# Fitting a nanobody to FliW

The target is flagellar assembly factor FliW from a candidate division Zixibacteria bacterium. Its site mixes acidic side chains, which are costly to take out of water, with nonpolar ones that benefit from burial. A binder must cover the oily surfaces without leaving charges unpartnered. All structures and effects on binding here come from computer modelling, and none has been measured.

Target sequence: MVFESEHFGKINYKKSETIWMAKGLLGFEGSHQFILLSPEEQDPFKWLQSVDDESLAFLVIDPLLVKPDFNIDINPKDLAILECKNASDLIIYLLVTIPKGRIEQMTANLQAPIIINRANLHAIQLIINESGHITQYPIFKALEKKLSGDK

Starting binder, a 125-residue nanobody: EVQLVESGGGLVQPGGSLRLSCAASGVTFSFGVMGWFRQAPGKGREFVATHSRYGDGGRTNYADSVKGRFTISRDNAGNSVYLQMNSLRAEDTAVYYCLFSVVSYVRNLDDYAYWGQGTQVTVSS

This is the structural model for those sequences.
């Protein structure tokens, strides 16, 4: 399948790679179909690109790289939407914001993680209303320590 | 204040070599993407080469027009990147810009990158 992204140009993808975001994303509830772009040159940063909206893409990262103690409780209603049989099938991504021209001020949103069931590619965005989950969690220094290329 | 400072540009004959250097200051860039873009007169900025570091090892990527002629490298601390340019051609004439970013595929890269001020490379007989 071929999709023209405003951000990345022409993207070839298989229908089997399509992520079903059952409730869309906050502010984009009508966007349900996404693909995960994993360019090797920017791993671990990935792009979540809508295949319904050419202009809609989000930068995401694995929380374990930036907050190893990150955890969430997923209620049974959301587990049912994900059709989750094994917790080990769940992948968590955090949305990353990079302020224009200020890379070192990048943040991750701990309050609204994206949960993907790798077994079926069903996904949801959770909203966590707990004091330990802030929307602008600084991640640059944590990434610097983790990803410096030390041997 | 984060700055990227390029050096090593100049005038060179076709078939010659230059080595560009870029040093980062104001923050340590020990991970992420560093690399080079270039802009010829009257053209948009185009990709040349990147070196990505996200853990052990490094990954390089090159534009097809420079593969086999240009080599990118990055020092162990990750604050400097180099572009060895061999077998230079007239079409390599451009201002070469150093960049640091955490992404490399996006069309609006200026929103995600620090750029140097550029160094002129002129290939002329």
């Amino acid at each position: 399948m071929v999709f023209e992204s405003e951000h990345f140009g022409k993207i070839n993808y298989k229908k089997s790679e399509t992520i079903w975001m059952a409730k869309g994303l906050l502010g984009f509830e009508g966007s349900h179909q996404f693909i995960l772009l994993s360019p090797e040159e920017q791993d671990p940063f990935k792009w979540l690109q809508s295949v319904d909206d050419e202009s809609l893409a989000f930068l995401v990262i694995d929380p374990l790289l930036v907050k190893p103690d990150f955890n969430i409780d997923i209620n049974p209603k959301d587990l049912a939407i994900l059709e989750c049989k094994n917790a080990s099938d769940l992948i968590i991504y955090l949305l990353v914001t990079i302020p224009k021209g200020r890379i070192e001020q990048m943040t991750a949103n701990l309050q609204a993680p994206i949960i993907i069931n790798r077994a079926n590619l069903h996904a949801i965005q959770l909203i966590i209303n707990e004091s330990g989950h802030i929307t602008q969690y600084p991640i640059f220094k944590a990434l610097e320590k983790k990803l410096s290329g030390d041997k | 204040e984060v700055q990227l400072v390029e050096s090593g540009g100049g005038l060179v004959q076709p078939g010659g070599s230059l080595r560009l250097s870029c040093a980062a200051s104001g923050v340590t860039f020990s991970f992420g993407v560093m690399g080079w873009f270039r802009q010829a007169p009257g053209k948009g900025r185009e990709f040349v080469a990147t070196h990505s570091r996200y853990g052990d090892g490094g990954r390089t990527n090159y534009a097809d027009s420079v593969k086999g002629r240009f080599t990118i490298s990055r020092d162990n601390a990750g604050n400097s990147v180099y572009l060895q340019m061999n077998s230079l051609r007239a079409e390599d004439t451009a201002v070469y810009y150093c960049l640091f970013s955490v992404v490399s595929y996006v069309r609006n890269l200026d929103d995600y990158a620090y750029w140097g001020q550029g160094t002129q490379v002129t290939v002329s007989s």

Numbering runs sequentially along each chain, not by an antibody scheme, and edits always name binder residues. Among the starting binder's variable loops, CDR1 meets the target helix bearing Phe140 and Leu147, and CDR2 lies along the target's Glu40 to Phe45 loop. CDR3 reaches from the target's Glu4 across Trp47 to Glu104. The starting binder is the first current lead.

## Round 1

Carrying Val33 to Ile and Tyr114 to Arg, the binder is predicted to bind better than the current lead. In CDR1, the longer Ile33 rests against the target's Glu41, which valine only grazes. In CDR3, Arg114 gives up tyrosine's contacts with target Gly101 and Arg102, stays against Ile103, and turns a hydrogen bond with Glu104 into a salt bridge. Either closer packing or charge pairing could explain the gain. Both edits carry forward.

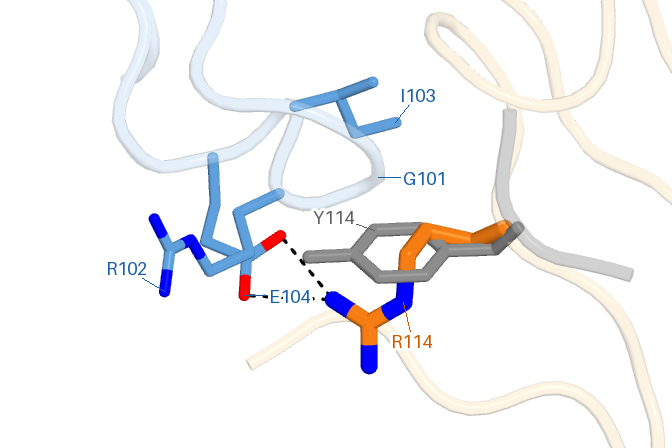
Tyr114 to Arg, with the old side chain gray, the new one orange, and target Gly101, Arg102, Ile103 and Glu104 blue. Each close-up shows one of several predicted models, with close polar atoms joined by dashes; some don't hold up in repeat predictions, and the text doesn't count them.

## Round 2

The form with Ser52 to Thr, Phe100 to Tyr and Tyr112 to Asp is predicted to grip far less tightly. The model cannot place it reliably, leaving only the old contacts to reason from. Ser52 in CDR2 touches target Glu41. In CDR3, Phe100 covers target Ile103, while Tyr112 covers Trp47 and Ile98. Adding a hydroxyl and a charge against these oily surfaces is plausibly costly. The lead stands.

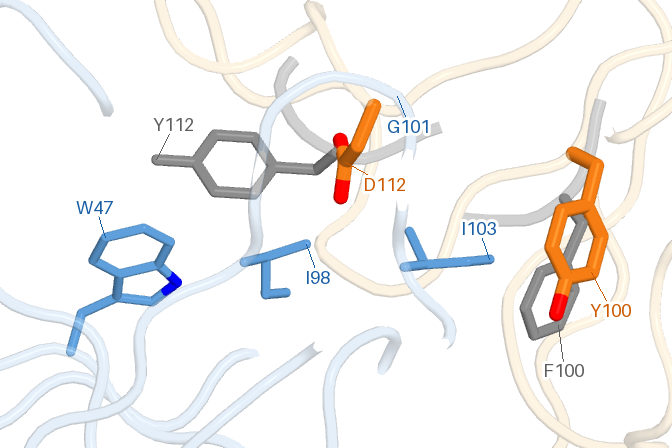
Tyr112 to Asp and Phe100 to Tyr, near target Trp47, Ile98 and Ile103.

## Round 3

Within the binder, Gly26 to Ala, Phe100 to Leu and Val103 to Leu together sharply decrease predicted affinity, and no dependable pose emerges. In the lead, Gly26 of CDR1 skims the target helix, and CDR3's Val103 nestles against target Gln42, Trp47 and Leu59. Both leucines preserve nonpolar character, so shape may matter too. The edits are dropped.

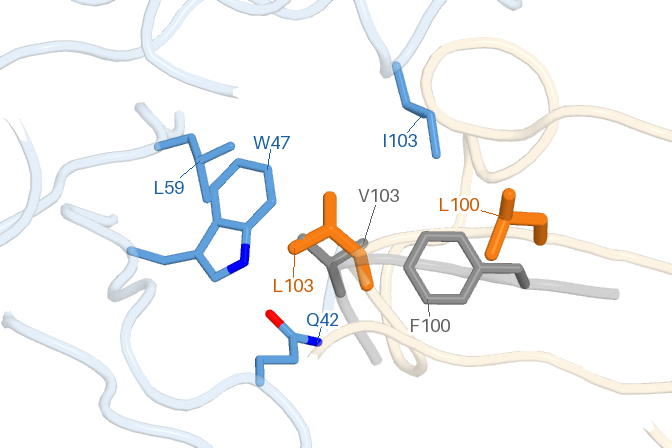
Val103 to Leu and Phe100 to Leu, with target Gln42, Trp47, Leu59 and Ile103.

## Round 4

With Arg53 to Trp, Arg107 to Phe and Arg114 to Leu, the binder is expected to bind worse than the current lead. Neither residue at CDR2 position 53 makes lasting contact. In CDR3, Phe107 lies against target His7, Phe8 and Gly9 but loses arginine's salt bridge to Glu4 and hydrogen bond to the Ser5 backbone. Leu114 likewise forfeits the bridge to target Glu104. The new packing apparently cannot repay the lost charge pairs, and the lead stays.

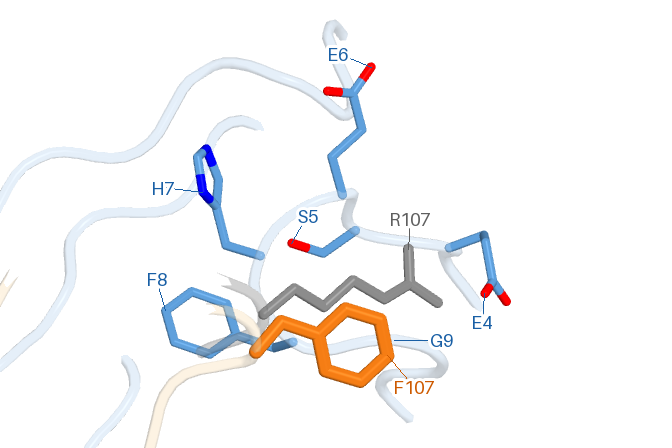
Arg107 to Phe, beside target residues Glu4 through Gly9.

## Round 5

The form bearing Arg59 to Lys, Phe100 to Ser and Arg107 to Lys has a much weaker predicted grip, with no trustworthy placement. In the lead, CDR2's Arg59 pairs with target Glu40 and Glu41. The lysines preserve charge, though with less reach and hydrogen-bonding capacity, while Ser100 removes the ring covering target Ile103. Their effects cannot be separated, and none is kept.

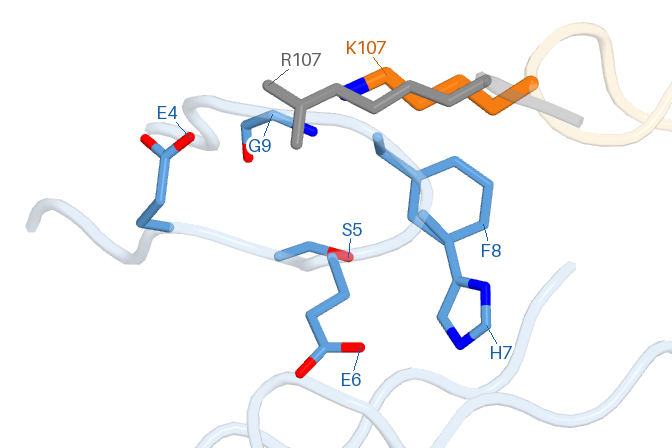
Arg107 to Lys near target Glu4 through Gly9, with the variant laid onto the earlier design's pose.

## Round 6

Introducing Val27 to Pro, Ser52 to Tyr and Phe100 to Trp greatly lowers computed affinity and leaves the pose uncertain. Val27 only brushes the target helix, but proline could constrain CDR1. The larger rings at 52 and 100 may crowd target Glu41 and Ile103, respectively. The lead is unchanged.

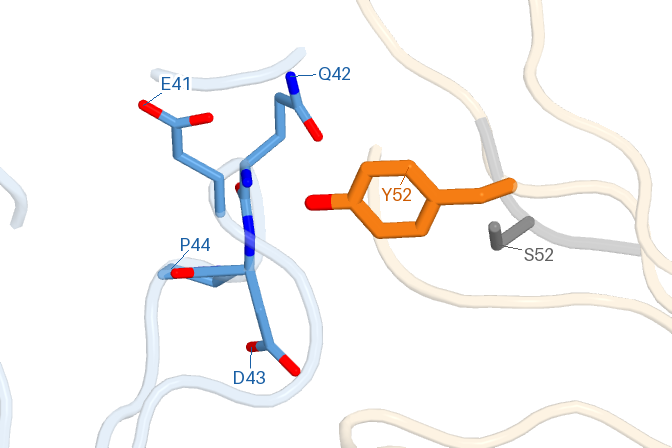
Ser52 to Tyr, beside target Glu41, Gln42, Asp43 and Pro44.

## Round 7

Carrying Ser104 to Arg, Tyr105 to His and Arg107 to Leu, all in CDR3, the binder is modelled as binding worse than the current lead. Arg104 loses serine's backbone hydrogen bond with target Gln42 and scarcely reaches Glu40. His105 is as peripheral as the tyrosine it replaces. Leu107 keeps the backbone bond to target His7 but cannot pair with Glu4. The lost polar contacts are the likely cost, and the edits are discarded.

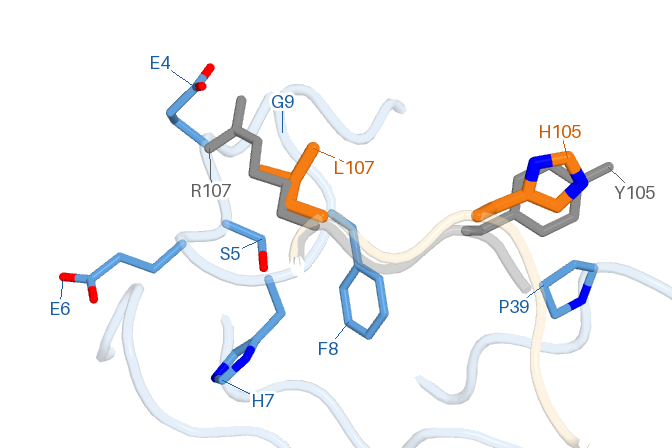
Arg107 to Leu and Tyr105 to His, with target Glu4 through Gly9 and Pro39.

## Round 8

The Val27 to Tyr, Thr28 to Val and Arg107 to Tyr form is expected to hold the target less tightly. In CDR1, Tyr27 gains packing on target Glu144, but Val28 loses threonine's hydrogen bonds with Glu144 and Ser148. Tyr107 lies along target Glu6, His7 and Gly9 without bridging to Glu4. Again, trading polar partners for packing seems unprofitable here. The lead holds.

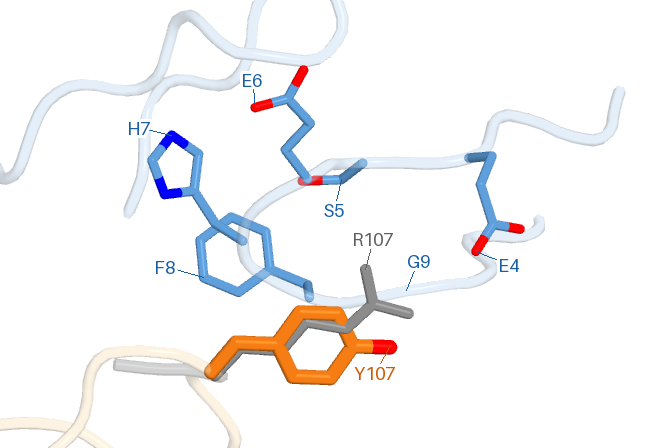
Arg107 to Tyr, alongside target Glu4 through Gly9.

## Round 9

Within CDR3, Val102 to Ile, Asp110 to Trp and Tyr112 to Phe cut predicted affinity steeply, with no convincing docked arrangement. In the lead, Val102 fits against target Phe45 and Met106, Asp110 barely meets Gly101, and Tyr112 covers Trp47 and Ile98. Added bulk or the missing hydroxyl could matter, but these contacts identify no culprit. Nothing carries forward.

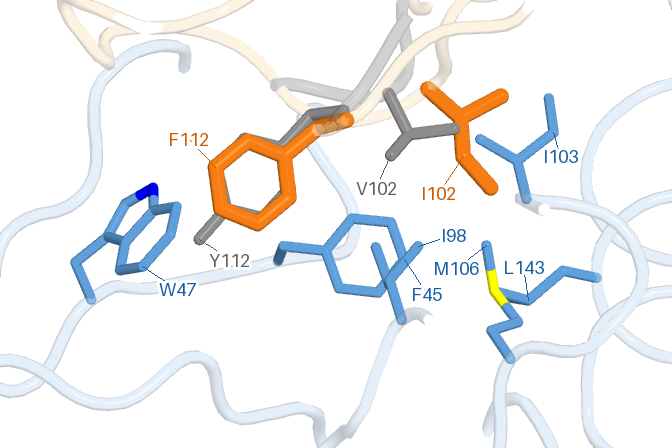
Val102 to Ile and Tyr112 to Phe, among target Phe45, Trp47, Ile98, Ile103 and Met106.

## Round 10

Given Phe100 to Val, Ser104 to Asp and Tyr112 to Asp, the binder is predicted to bind far worse than the current lead. Its position is unresolved. The edits remove the rings covering target Ile103 and Trp47 and put negative charge near the acidic loop around Gln42, any of which could hurt. The lead remains.

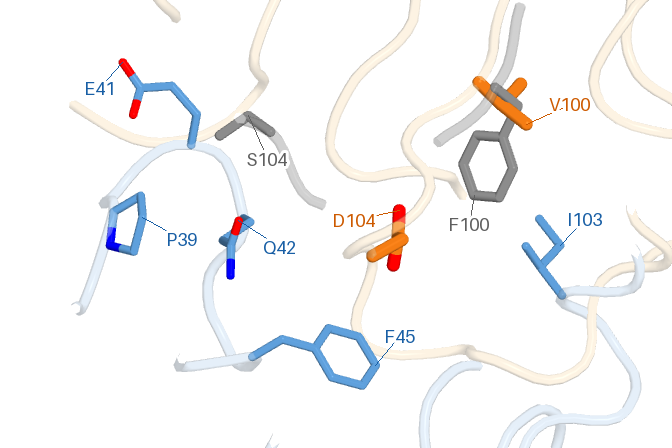
Ser104 to Asp and Phe100 to Val near target Glu41, Gln42 and Ile103, with the variant laid onto the earlier design's pose.

## Round 11

The form with Tyr105 to Asn, Val106 to Ile and Asp111 to Asn is computed to grip more tightly. Within CDR3, Asn105 hydrogen-bonds to target Glu41, where tyrosine only skims His7 and Phe8. Ile106 keeps valine's packing on target His7 and Phe8 and also reaches Trp47. Asn111 retains the backbone bond to target Gly101 but leaves Lys100. Fuller packing and less negative charge facing an acidic site may both help. This becomes the current lead.

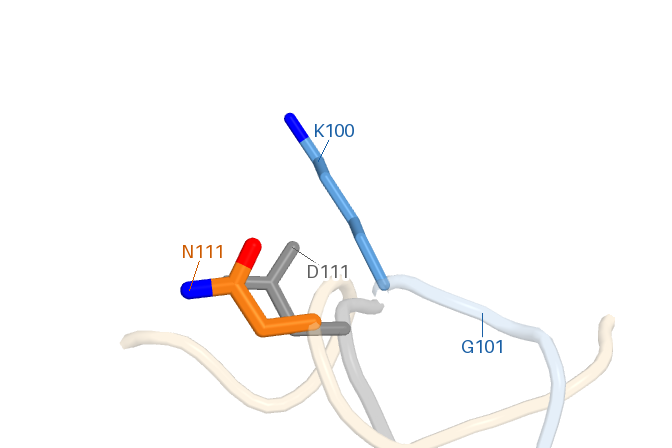
Asp111 to Asn, beside target Lys100 and Gly101.

## Round 12

Together, Phe29 to Tyr, Ser30 to Arg and Tyr54 to Trp increase the binder's predicted affinity. In CDR1, Tyr29 stays on target Phe140 and adds a hydrogen bond to Glu104, while Arg30 lies against Glu144 and Ser148, which serine hardly reaches. In CDR2, Trp54 retains tyrosine's packing on target Gln42 through Phe45 and Leu147, and hydrogen-bonds to the Glu41 backbone. Both new rings seem to benefit from combining packing with a polar partner. All three edits join the lead.

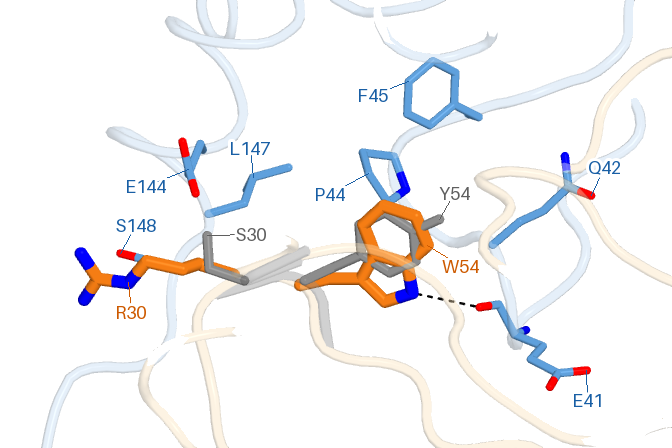
Tyr54 to Trp and Ser30 to Arg, with target Glu41, Gln42, Pro44, Phe45, Glu144, Leu147 and Ser148.

## Round 13

Carrying Phe31 to Met, Trp54 to Arg and Arg59 to Tyr, the binder is expected to bind much worse than the current lead. CDR1's Met31 still covers the target helix but loses Met106. Arg54 meets target Glu41 and Asp43, abandoning Pro44, Phe45 and Leu147. Tyr59 replaces the salt bridge to target Glu40 with a hydrogen bond, and Tyr29 loses its contacts too. These losses plausibly add up, and the lead is retained.

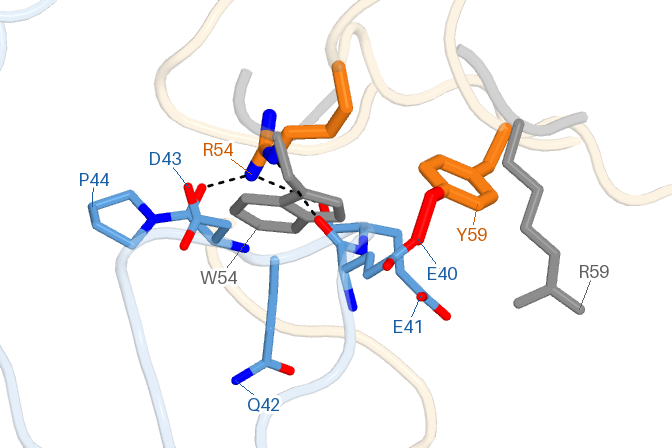
Trp54 to Arg and Arg59 to Tyr near target Glu40 through Pro44, with the old binder laid onto the new pose.

## Round 14

The Arg30 to Val and Trp54 to Phe form has a far looser predicted hold. Val30 still touches the target helix, even adding Leu147. Phe54, however, lacks a hydrogen-bond donor on its ring and rests on target Glu40, away from tryptophan's patch. Tyr29 again disengages, suggesting a broader shift. Neither edit is kept.

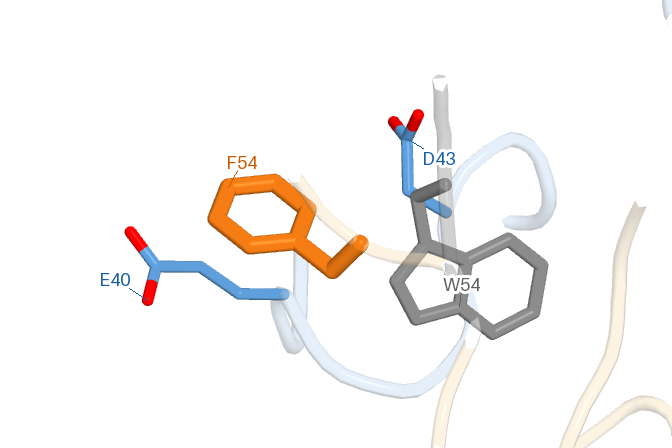
Trp54 to Phe near target Glu40 and Asp43, with the old binder laid onto the new pose.

## Round 15

Restoring starting residues through Trp54 to Tyr, Asn105 to Tyr and Ile106 to Val markedly decreases modelled affinity. Tyr54 now packs against and hydrogen-bonds to target Glu40, and Val106 loses Trp47. Position 105 only grazes the target with either residue. Tyr54 covers the target's Pro44 and Phe45 in an earlier lead, so its fit probably depends on the surrounding sequence. The lead stays.

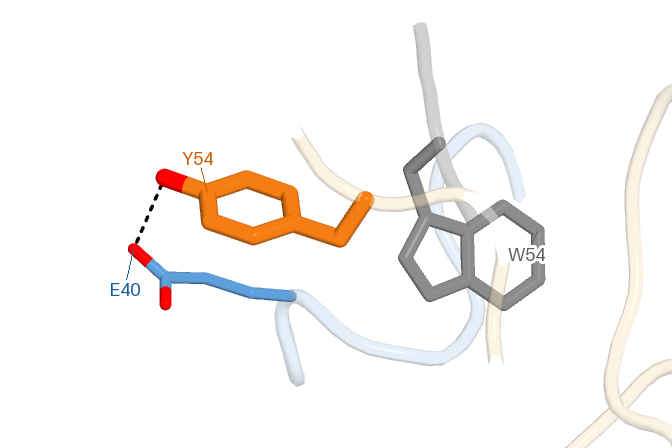
Trp54 to Tyr beside target Glu40, with the old binder laid onto the new pose.

## Round 16

With Thr28 to Ile, Arg30 to Lys and Ile33 to Phe in CDR1, the binder is predicted to bind far worse than the current lead. Ile28 loses the hydrogen bond to target Glu144, and Lys30 keeps Ser148 but also lets go of Glu144. Phe33 meets target Glu40 in place of Glu41. A loosened hold on the helix may contribute, and the edits are dropped.

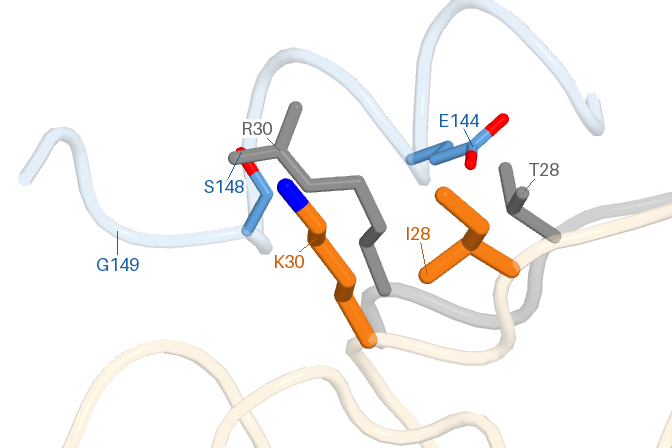
Arg30 to Lys and Thr28 to Ile, with target Glu144, Ser148 and Gly149.

## The resulting design

The best design is the lead from round 12, which includes the edits from rounds 1 and 11. It has a confidently modelled interface and is predicted to bind far better than the starting binder.

Final sequence: EVQLVESGGGLVQPGGSLRLSCAASGVTYRFGIMGWFRQAPGKGREFVATHSRWGDGGRTNYADSVKGRFTISRDNAGNSVYLQMNSLRAEDTAVYYCLFSVVSNIRNLDNYARWGQGTQVTVSS

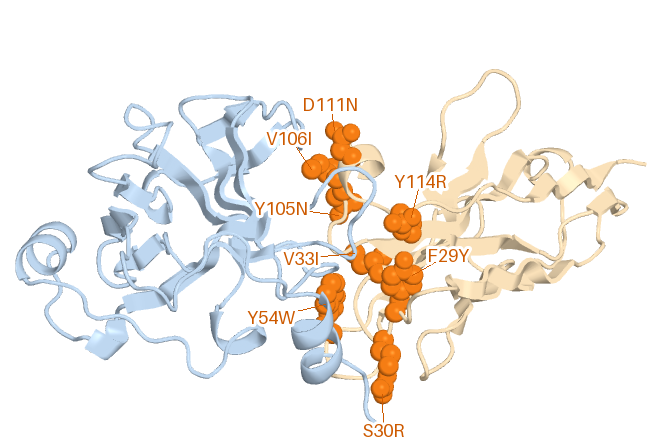
The whole final complex, target pale blue and binder pale orange, with side chains that differ from the start as orange spheres.

## What this target wants

Because the edits come in groups, preferences at single positions are inferences. The predictions favor a closely fitted nonpolar center: binder Phe100 on target Ile103, Val102 on Phe45, Val103 and Tyr112 around Trp47, Ile106 on Phe8 and Trp47, and Phe31 on the helix. Every variant replacing Phe100 loses a reliable pose, whether the substitute is smaller, larger or more polar.

Around that center, the predictions favor partners for the target's acids: binder Arg107 for Glu4, Arg59 for Glu40 and Arg114 for Glu104. Binder Thr28 and Arg30 engage target Glu144, and Ile33 rests on Glu41. Rings that both pack and donate a hydrogen bond suit binder positions 29 and 54, as tyrosine and tryptophan respectively. Small, neutral polar residues suit 52, 104, 105 and 111.

The predictions argue against resizing the central side chains, putting aspartate near the target's Trp47 or acidic loop, and exchanging salt bridges for packing alone. Even lysine should not be assumed to stand in for arginine.